# Designing a minibinder against an Anaerostipes rhamnosyltransferase

The target is alpha-L-Rha alpha-1,3-L-rhamnosyltransferase from Anaerostipes, possibly one domain of it.

Target sequence: MKNSVVIAYYNGKEYIKEQADSILEQLGAEDEVIISVDSDQDGSEKLLRDLAENDKRVQVIKGPGQGVVKNFQNGLIHCTGDVVFLADQDDVWLPEKVRKVTACFEDPSVTVVVHNALISDEELKSLNETTFQWRDSEPGFWKNIKKNSYIGCCMAFRRDLLSRLLPVPDSIWIHDQWIGLLSEQLGRSVFIDDILLLYRRHGGNVTELTHGSVISMMKKRYDMIMEVNRRIRRWKREDAKKK

Starting binder: MKNPRLLRRLVEAAATGVERLGRSSTPEEREAAERAIQELIAKIPGLTYEELIDEVLAVIRRRLQ

The two are predicted to dock like this:
């Protein structure tokens, strides 16, 4: 089973070496890391080039400069593995991640896997919370529309789904929720409680609710529901043509 | 659940507003819809955002069936 890791990169000089090292030490000789670069204006161009020159499994490609969704999509279309891991530039993979996640895919009905992570500060000091606690993590379309637990840096899915998943519609604000919701419609979504990543949190608390934002929050959910339904209807039409 | 009639009116109005804004919206239309919803929320003391999101999603889900 070949693994592809896609990193969406944007001015991550401070973190990318540690992250890449934690990934590469777990990968086999035939596995690959694809770094899609939206910006290296922080002086990281040489660092990124050196990563690719020092390890043949690493490929650095130019991103479209159009935000995180399109940057991940750019990396995804270059993947050749059987299983695809999404990765951010600024986390740390724990030693058992690849092994435990890939074991789930020995069941051919499994389309997507999500694992737990420890939430940490910028120095990787524990904040005594996990991503499963933070998001009440479990599969389920309406559960994840309400409170998304498909966190990209904690998930992997089968590459052969990409023809079903891409392109991500322009109205969709985030890629990981999109991929997770569609992948669970195509097979089994498996959530494992293993803490397999140190999730680096920057600048303090993330505020999900602000004054006067109810419509904005519901619109993101509505657009997701409608675009997922539209994509599923497209699949049904395409599948009917093959019969 | 306090004042169930007003809550249902709020929830139906929110679902309808979101559906209309999902088709086409300007920043001004979005802000006006937000103001209208906040006025209704103010009439239901103790309503949480989680409760409102649950109810609005239930309406949207029902309308899609």
């Amino acid at each position: 089973m070949k693994n592809s890791v896609v990193i969406a990169y944007y001015n991550g000089k401070e973190y990318i070496k540690e992250q890449a090292d934690s990934i590469l030490e777990q990968l086999g000789a035939e596995d690959e890391v694809i770094i899609s670069v939206d910006s290296d204006q922080d002086g990281s161009e040489k660092l990124l080039r050196d990563l690719a020159e020092n390890d043949k499994r690493v490929q650095v490609i130019k991103g479209p400069g159009q935000g995180v969704v399109k940057n991940f999509q750019n990396g995804l279309i270059h993947c050749t593995g059987d299983v695809v891991f999404l990765a951010d530039q600024d986390d740390v993979w724990l030693p058992e991640k690849v092994r435990k996640v890939t074991a789930c895919f020995e069941d051919p009905s499994v389309t997507v896997v999500v694992h737990n992570a420890l939430i940490s500060d910028e120095e990787l000091k524990s904040l005594n919370e996990t991503t499963f606690q933070w998001r009440d993590s479990e599969p389920g379309f309406w559960k994840n529309i309400k409170k998304n637990s498909y966190i990209g840096c904690c998930m992997a899915f089968r590459r052969d789904l990409l023809s079903r998943l891409l392109p991500v519609p322009d109205s969709i604000w985030i890629h990981d929720q999109w991929i997770g919701l569609l992948s669970e419609q195509l097979g089994r979504s498996v959530f494992i409680d293993d803490i397999l990543l140190l999730y680096r949190r920057h600048g303090g608390n993330v505020t999900e609710l602000t004054h006067g934002s109810v419509i904005s929050m519901m619109k993101k959910r509505y657009d997701m529901i409608m675009e997922v339904n539209r994509r599923i209807r497209r699949w049904k039409r395409e599948d009917a043509k093959k019969k | 659940m306090k004042n169930p009639r007003l809550l249902r009116r709020l929830v139906e109005a929110a679902a309808t507003g979101v559906e209309r804004l999902g088709r086409s919206s300007t920043p001004e239309e979005r802000e006006a819809a937000e103001r209208a919803i906040q006025e209704l929320i103010a009439k239901i003391p103790g309503l949480t955002y989680e409760e409102l999101i649950d109810e609005v999603l239930a309406v949207i889900r029902r309308r899609l069936q």

Every structure and every effect on binding described here is a computational prediction, not a measurement.

## Helix 2 and the flanks of helix 3

E34D + Y49V + L64N probably impairs binding, and the starting binder remains the working design. On binder helix 2, Glu34 hydrogen-bonds to the target backbone from Ser213 to Ile215, while the shorter Asp34 bonds to Gly212 and Ile215. On helix 3, Val49 keeps the tyrosine's contacts with target Leu209 and Val214, and Asn64 replaces leucine against target Met226. Smaller or more polar side chains may cover these nonpolar surfaces less well, but the effects cannot be separated here.

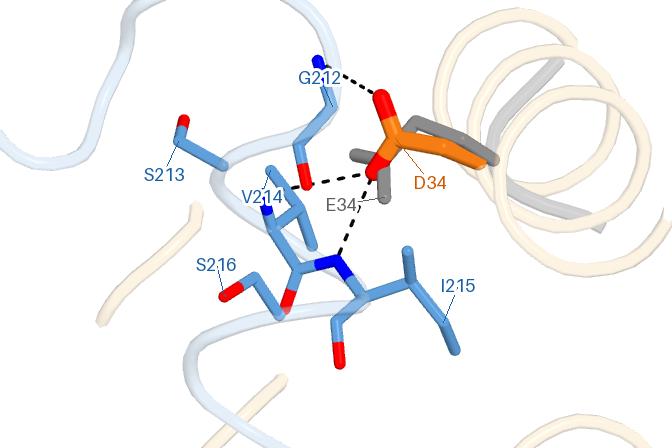
E34D beside target Gly212 to Ser216, with the old side chain in gray, the new one in orange and target residues in blue. Dashes in these pictures mark polar contacts in a single prediction; the description keeps to bonds found in a majority of the models.

Against the target, the A33V variant is predicted to perform on par with the working design. Alanine and valine both rest on target Ile215 from helix 2, so the added bulk finds no new partner. It is not retained.

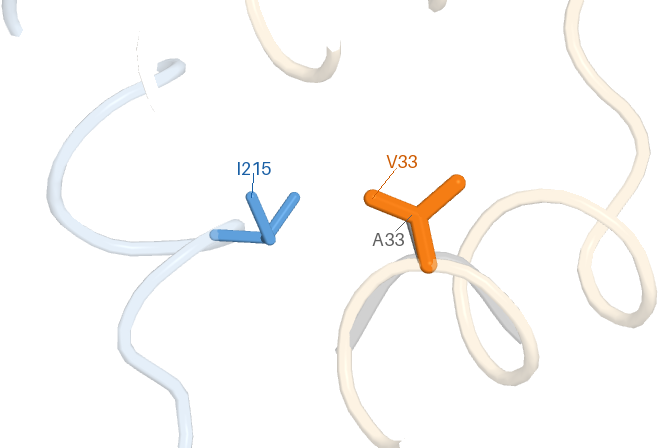
A33V with target Ile215.

The binder with E19F + I41Q + L57E is predicted to be far weaker, and it yields no reliable pose. In the working design, Glu19 of helix 1 lies against target Tyr222, Ile41 of helix 2 grazes Val214, and Leu57 of helix 3 sits among Ile145, Lys146, Met218 and Arg221. Burying a charge in place of that leucine is a plausible cause, although the other substitutions may contribute.

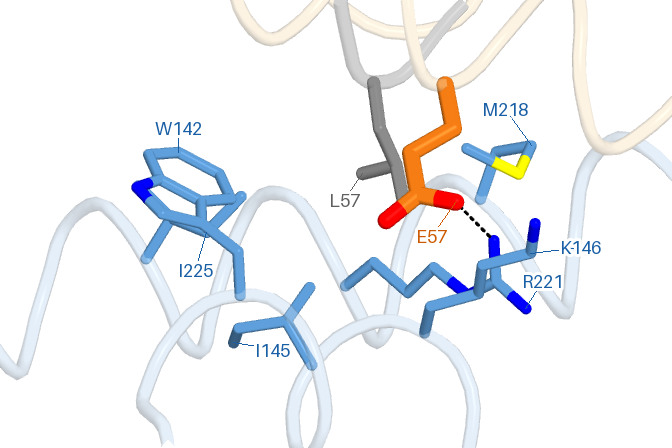
L57E with target Trp142, Ile145, Lys146, Met218, Arg221 and Ile225.

The E34D variant is expected to engage the target about as strongly as the working design, which stays unchanged. Aspartate still hydrogen-bonds to the target backbone, here at Val214 and Ile215. The earlier loss therefore probably came from Y49V, L64N or the combination.

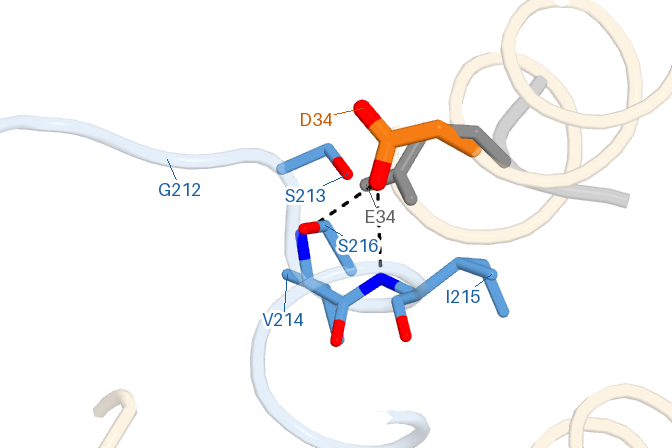
E34D with target Gly212 to Ser216.

Carrying R30E, the binder is probably stronger, and this becomes the working design. Arg30 of helix 2 has no consistent contact, whereas Glu30 lightly touches target Ile215 and Lys219. Binder Leu21 also settles against Lys219, and Leu64 leaves Met226. A negative charge may suit the neighbourhood of the lysine better, though no salt bridge appears.

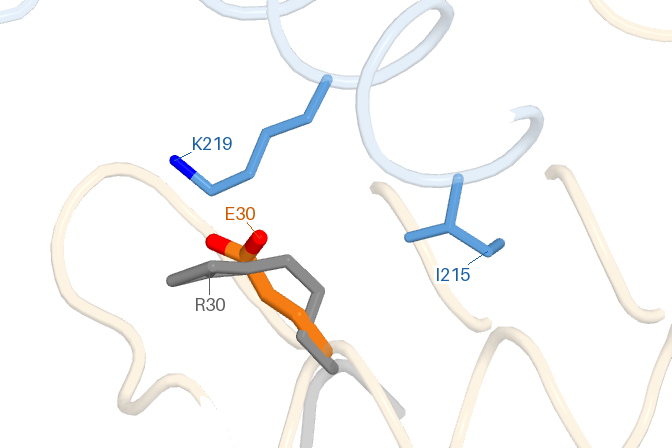
R30E with target Ile215 and Lys219.

## The surface around target Met218

Should L57I be made, recognition of the target is predicted to deteriorate sharply, so leucine stays. Isoleucine keeps target Trp142, Ile145 and Lys146 but loses Met218. Binder Ile53 also leaves Met218, Val18 leaves Tyr222 and Leu21 leaves Lys219. New contacts, including binder Ala15 on Met218 and a salt bridge from Glu50 to target Lys146, apparently do not compensate. In this setting, branching close to the backbone seems to disturb the wider fit.

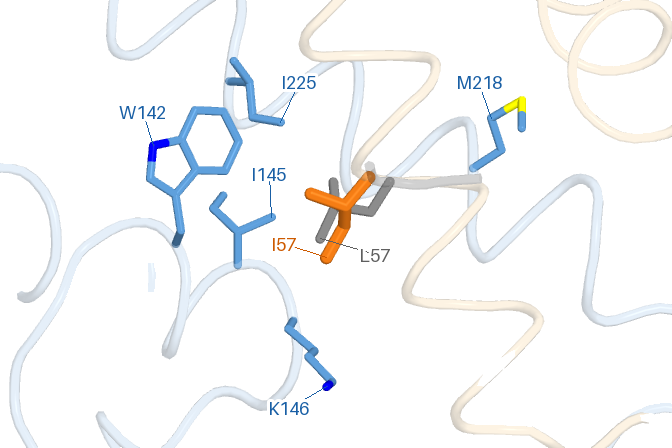
L57I with target Trp142, Ile145, Lys146, Met218 and Ile225.

L57W probably impairs binding severely and is discarded. No dependable pose remains to inspect, but the indole ring may be too large for the space that leucine fills between target Trp142, Ile145, Lys146 and Met218.

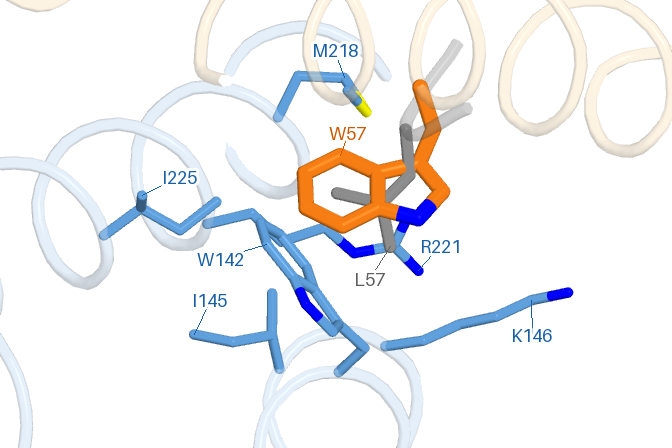
L57W with target Trp142, Ile145, Lys146, Met218, Arg221 and Ile225.

Against the target, the A14I variant is predicted to outperform the working design, and the substitution is kept. Ala14 of helix 1 only brushes target Ile215, whereas isoleucine packs against Met218, plausibly burying more of its nonpolar side chain. Binder Ile41 gains Ile215, Ile53 gains Val214 and Leu57 gains Arg221. Meanwhile, binder Ala33 leaves Ile215 and Glu34 loosens its hold on the target backbone.

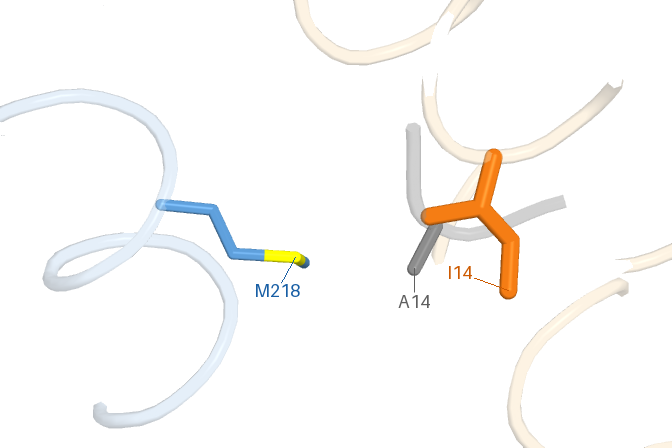
A14I with target Met218.

The binder with E34R + Y49P + L57I is predicted to be stronger and becomes the working design. Glu34, by now only skimming target Ile215, gives way to an arginine that hydrogen-bonds to Ser216. Pro49, at the start of helix 3 where proline is easily accommodated, keeps target Leu209 and Val214 but gives up the tyrosine's contact with Thr210 and hydrogen bond to His211. Position 57 trades Ile145 for Trp142 and Ile225 while keeping Arg221.

No single substitution can take the credit. L57I was very costly in predictions on an earlier design, so its effect appears to depend on context; perhaps Ile14 now supplies the missing cover on target Met218.

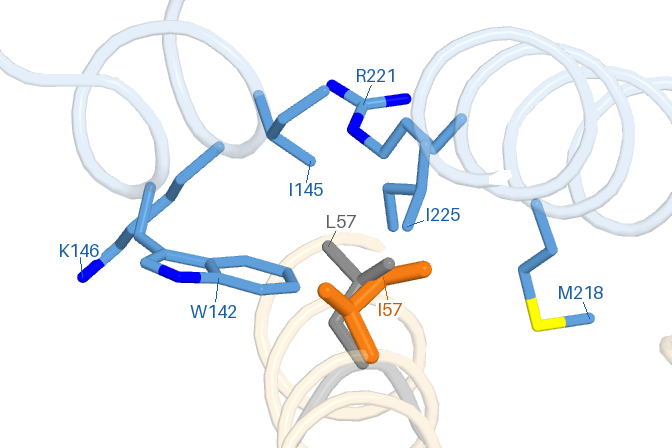
L57I with target Trp142, Ile145, Lys146, Met218, Arg221 and Ile225.

The V56R variant is expected to engage the target far less strongly, and it is not adopted. Val56 of helix 3 packs against target Met218, while the arginine variant has no trustworthy pose. A long, charged side chain probably fits poorly into this nonpolar contact.

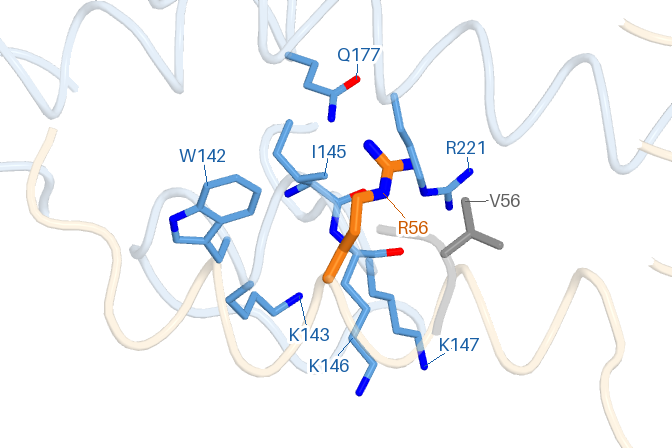
V56R laid onto the earlier design's pose, with target residues including Trp142, Ile145, Lys146 and Arg221.

## Contacts along the target helix, from His211 onward

Carrying L21R, the binder is probably much weaker, so Leu21 stays. This helix 1 leucine lies against target Lys219, whereas arginine merely grazes Ile215, and the pose shifts. Binder Arg34 loses its hydrogen bond to Ser216, and Ile41 moves from His211 and Ile215 to Val214. Repulsion between the new arginine and the target lysine could account for the displacement.

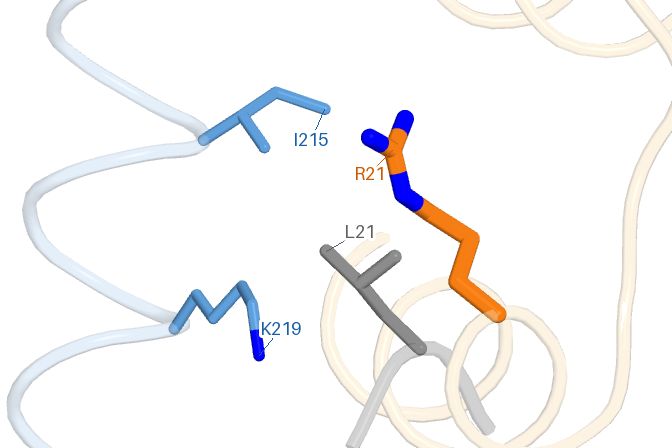
L21R with target Ile215 and Lys219.

Should R23N + D54E + I57N be introduced, recognition is expected to deteriorate, and the set is dropped. Binder Asn23 turns a marginal contact with target Tyr222 into a hydrogen bond, and Glu54 preserves the aspartate's salt bridge to Lys146. Asn57, however, only brushes Ile145 and Arg221, giving up the packing on Trp142 and Ile225. That lost hydrophobic contact is the likeliest cause, though it is not tested alone.

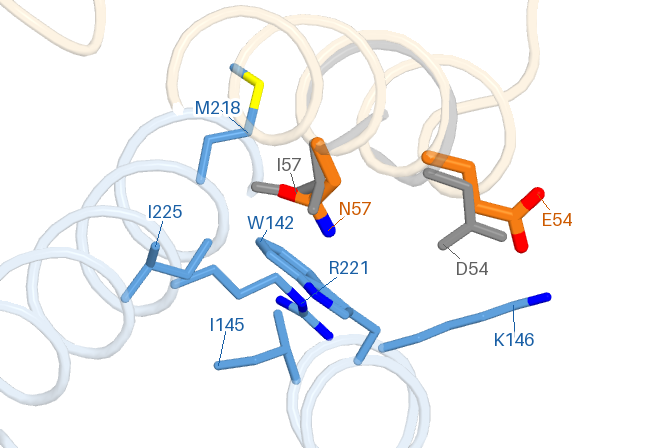
I57N and D54E with target Trp142, Ile145, Lys146, Met218, Arg221 and Ile225.

V56T probably makes little difference to binding, and valine is retained. Threonine has nearly the same shape and still packs on target Met218. Set beside V56R, this suggests that the position tolerates some polarity if the side chain stays compact and uncharged.

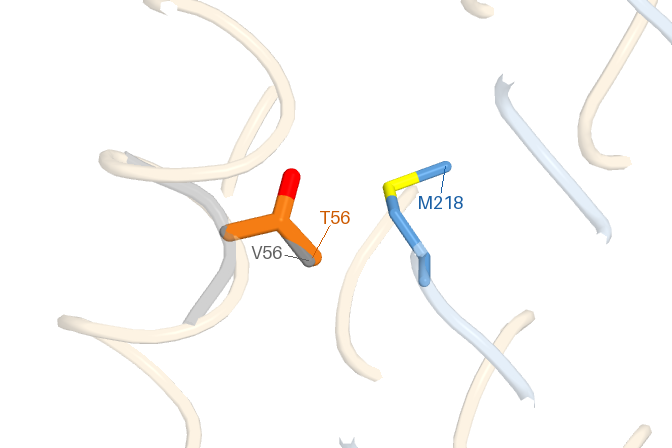
V56T with target Met218.

Against the target, the Q38Y variant is predicted to perform on par with the working design and is not carried forward. Tyrosine keeps the contact that Gln38 of helix 2 makes with target His211 and adds Ile215. Binder Ile37 and Ile41 already cover Ile215, which may leave little to gain.

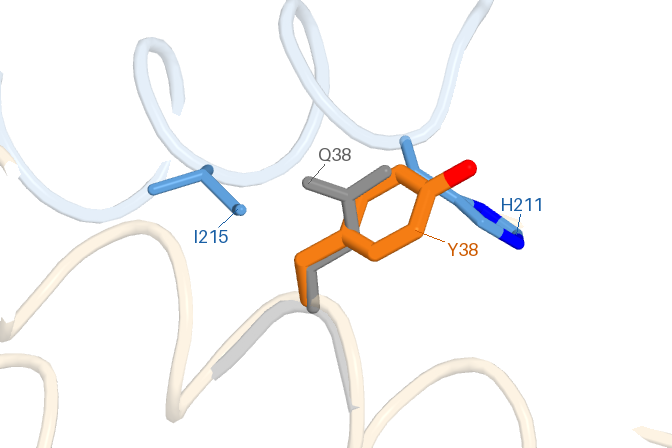
Q38Y with target His211 and Ile215.

The binder with G22Y + I60G + R61M is predicted to be weaker than the working design. Where Gly22 makes only glancing contacts, tyrosine packs on target Tyr222, Asp223 and Met226 and hydrogen-bonds to Glu227. Met61 keeps the arginine's contact with target Trp142 and adds Phe141 and Ile225. However, Gly60 nearly abandons the isoleucine's contact with Tyr222, and binder Ile57 loses Ile225. Glycine removes packing and tends to destabilize helices, which may outweigh the additions, but the contributions are unresolved.

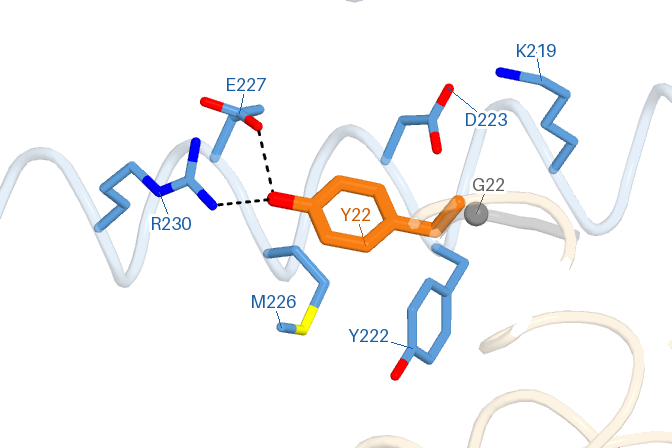
G22Y with target Lys219, Tyr222, Asp223, Met226, Glu227 and Arg230.

## What the target asks of a binder

The best design carries A14I + R30E + E34R + Y49P + L57I. It is predicted to bind far better than the starting binder, with a confidently modelled interface.

Final sequence: MKNPRLLRRLVEAIATGVERLGRSSTPEEEEAARRAIQELIAKIPGLTPEELIDEVIAVIRRRLQ

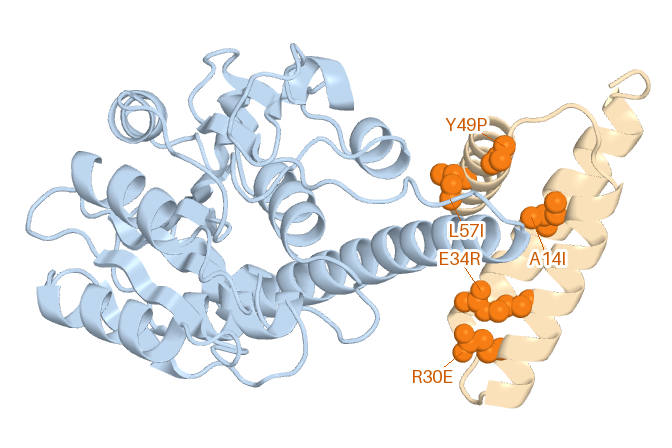
The final complex, with the target in pale blue, the binder in pale orange and side chains that differ from the start as orange spheres.

The predictions favor aliphatic side chains around target Met218, supplied by binder Ile14, Val18, Ile53 and Val56. Binder Ile37 and Ile41 cover Ile215, Pro49 meets Leu209 and Val214, and Ile60 and Leu64 extend the contact to Tyr222 and Met226. Position 57 appears to need a medium-sized hydrophobic residue, with the choice between leucine and isoleucine depending on the rest of the binder.

Near target Lys219, the predictions favor leucine at binder position 21 and glutamate over arginine at 30. The salt bridge from binder Asp54 to Lys146 and the hydrogen bond from Arg34 to Ser216 complete the modelled interface, though neither is shown to be essential.

The clearest substitutions to avoid are arginine at binder positions 21 and 56 and tryptophan at 57. Polar residues at 57 and glycine at 60 are also suspect, on the evidence of combined substitutions only. Added bulk at 33 or 38 brings no predicted benefit.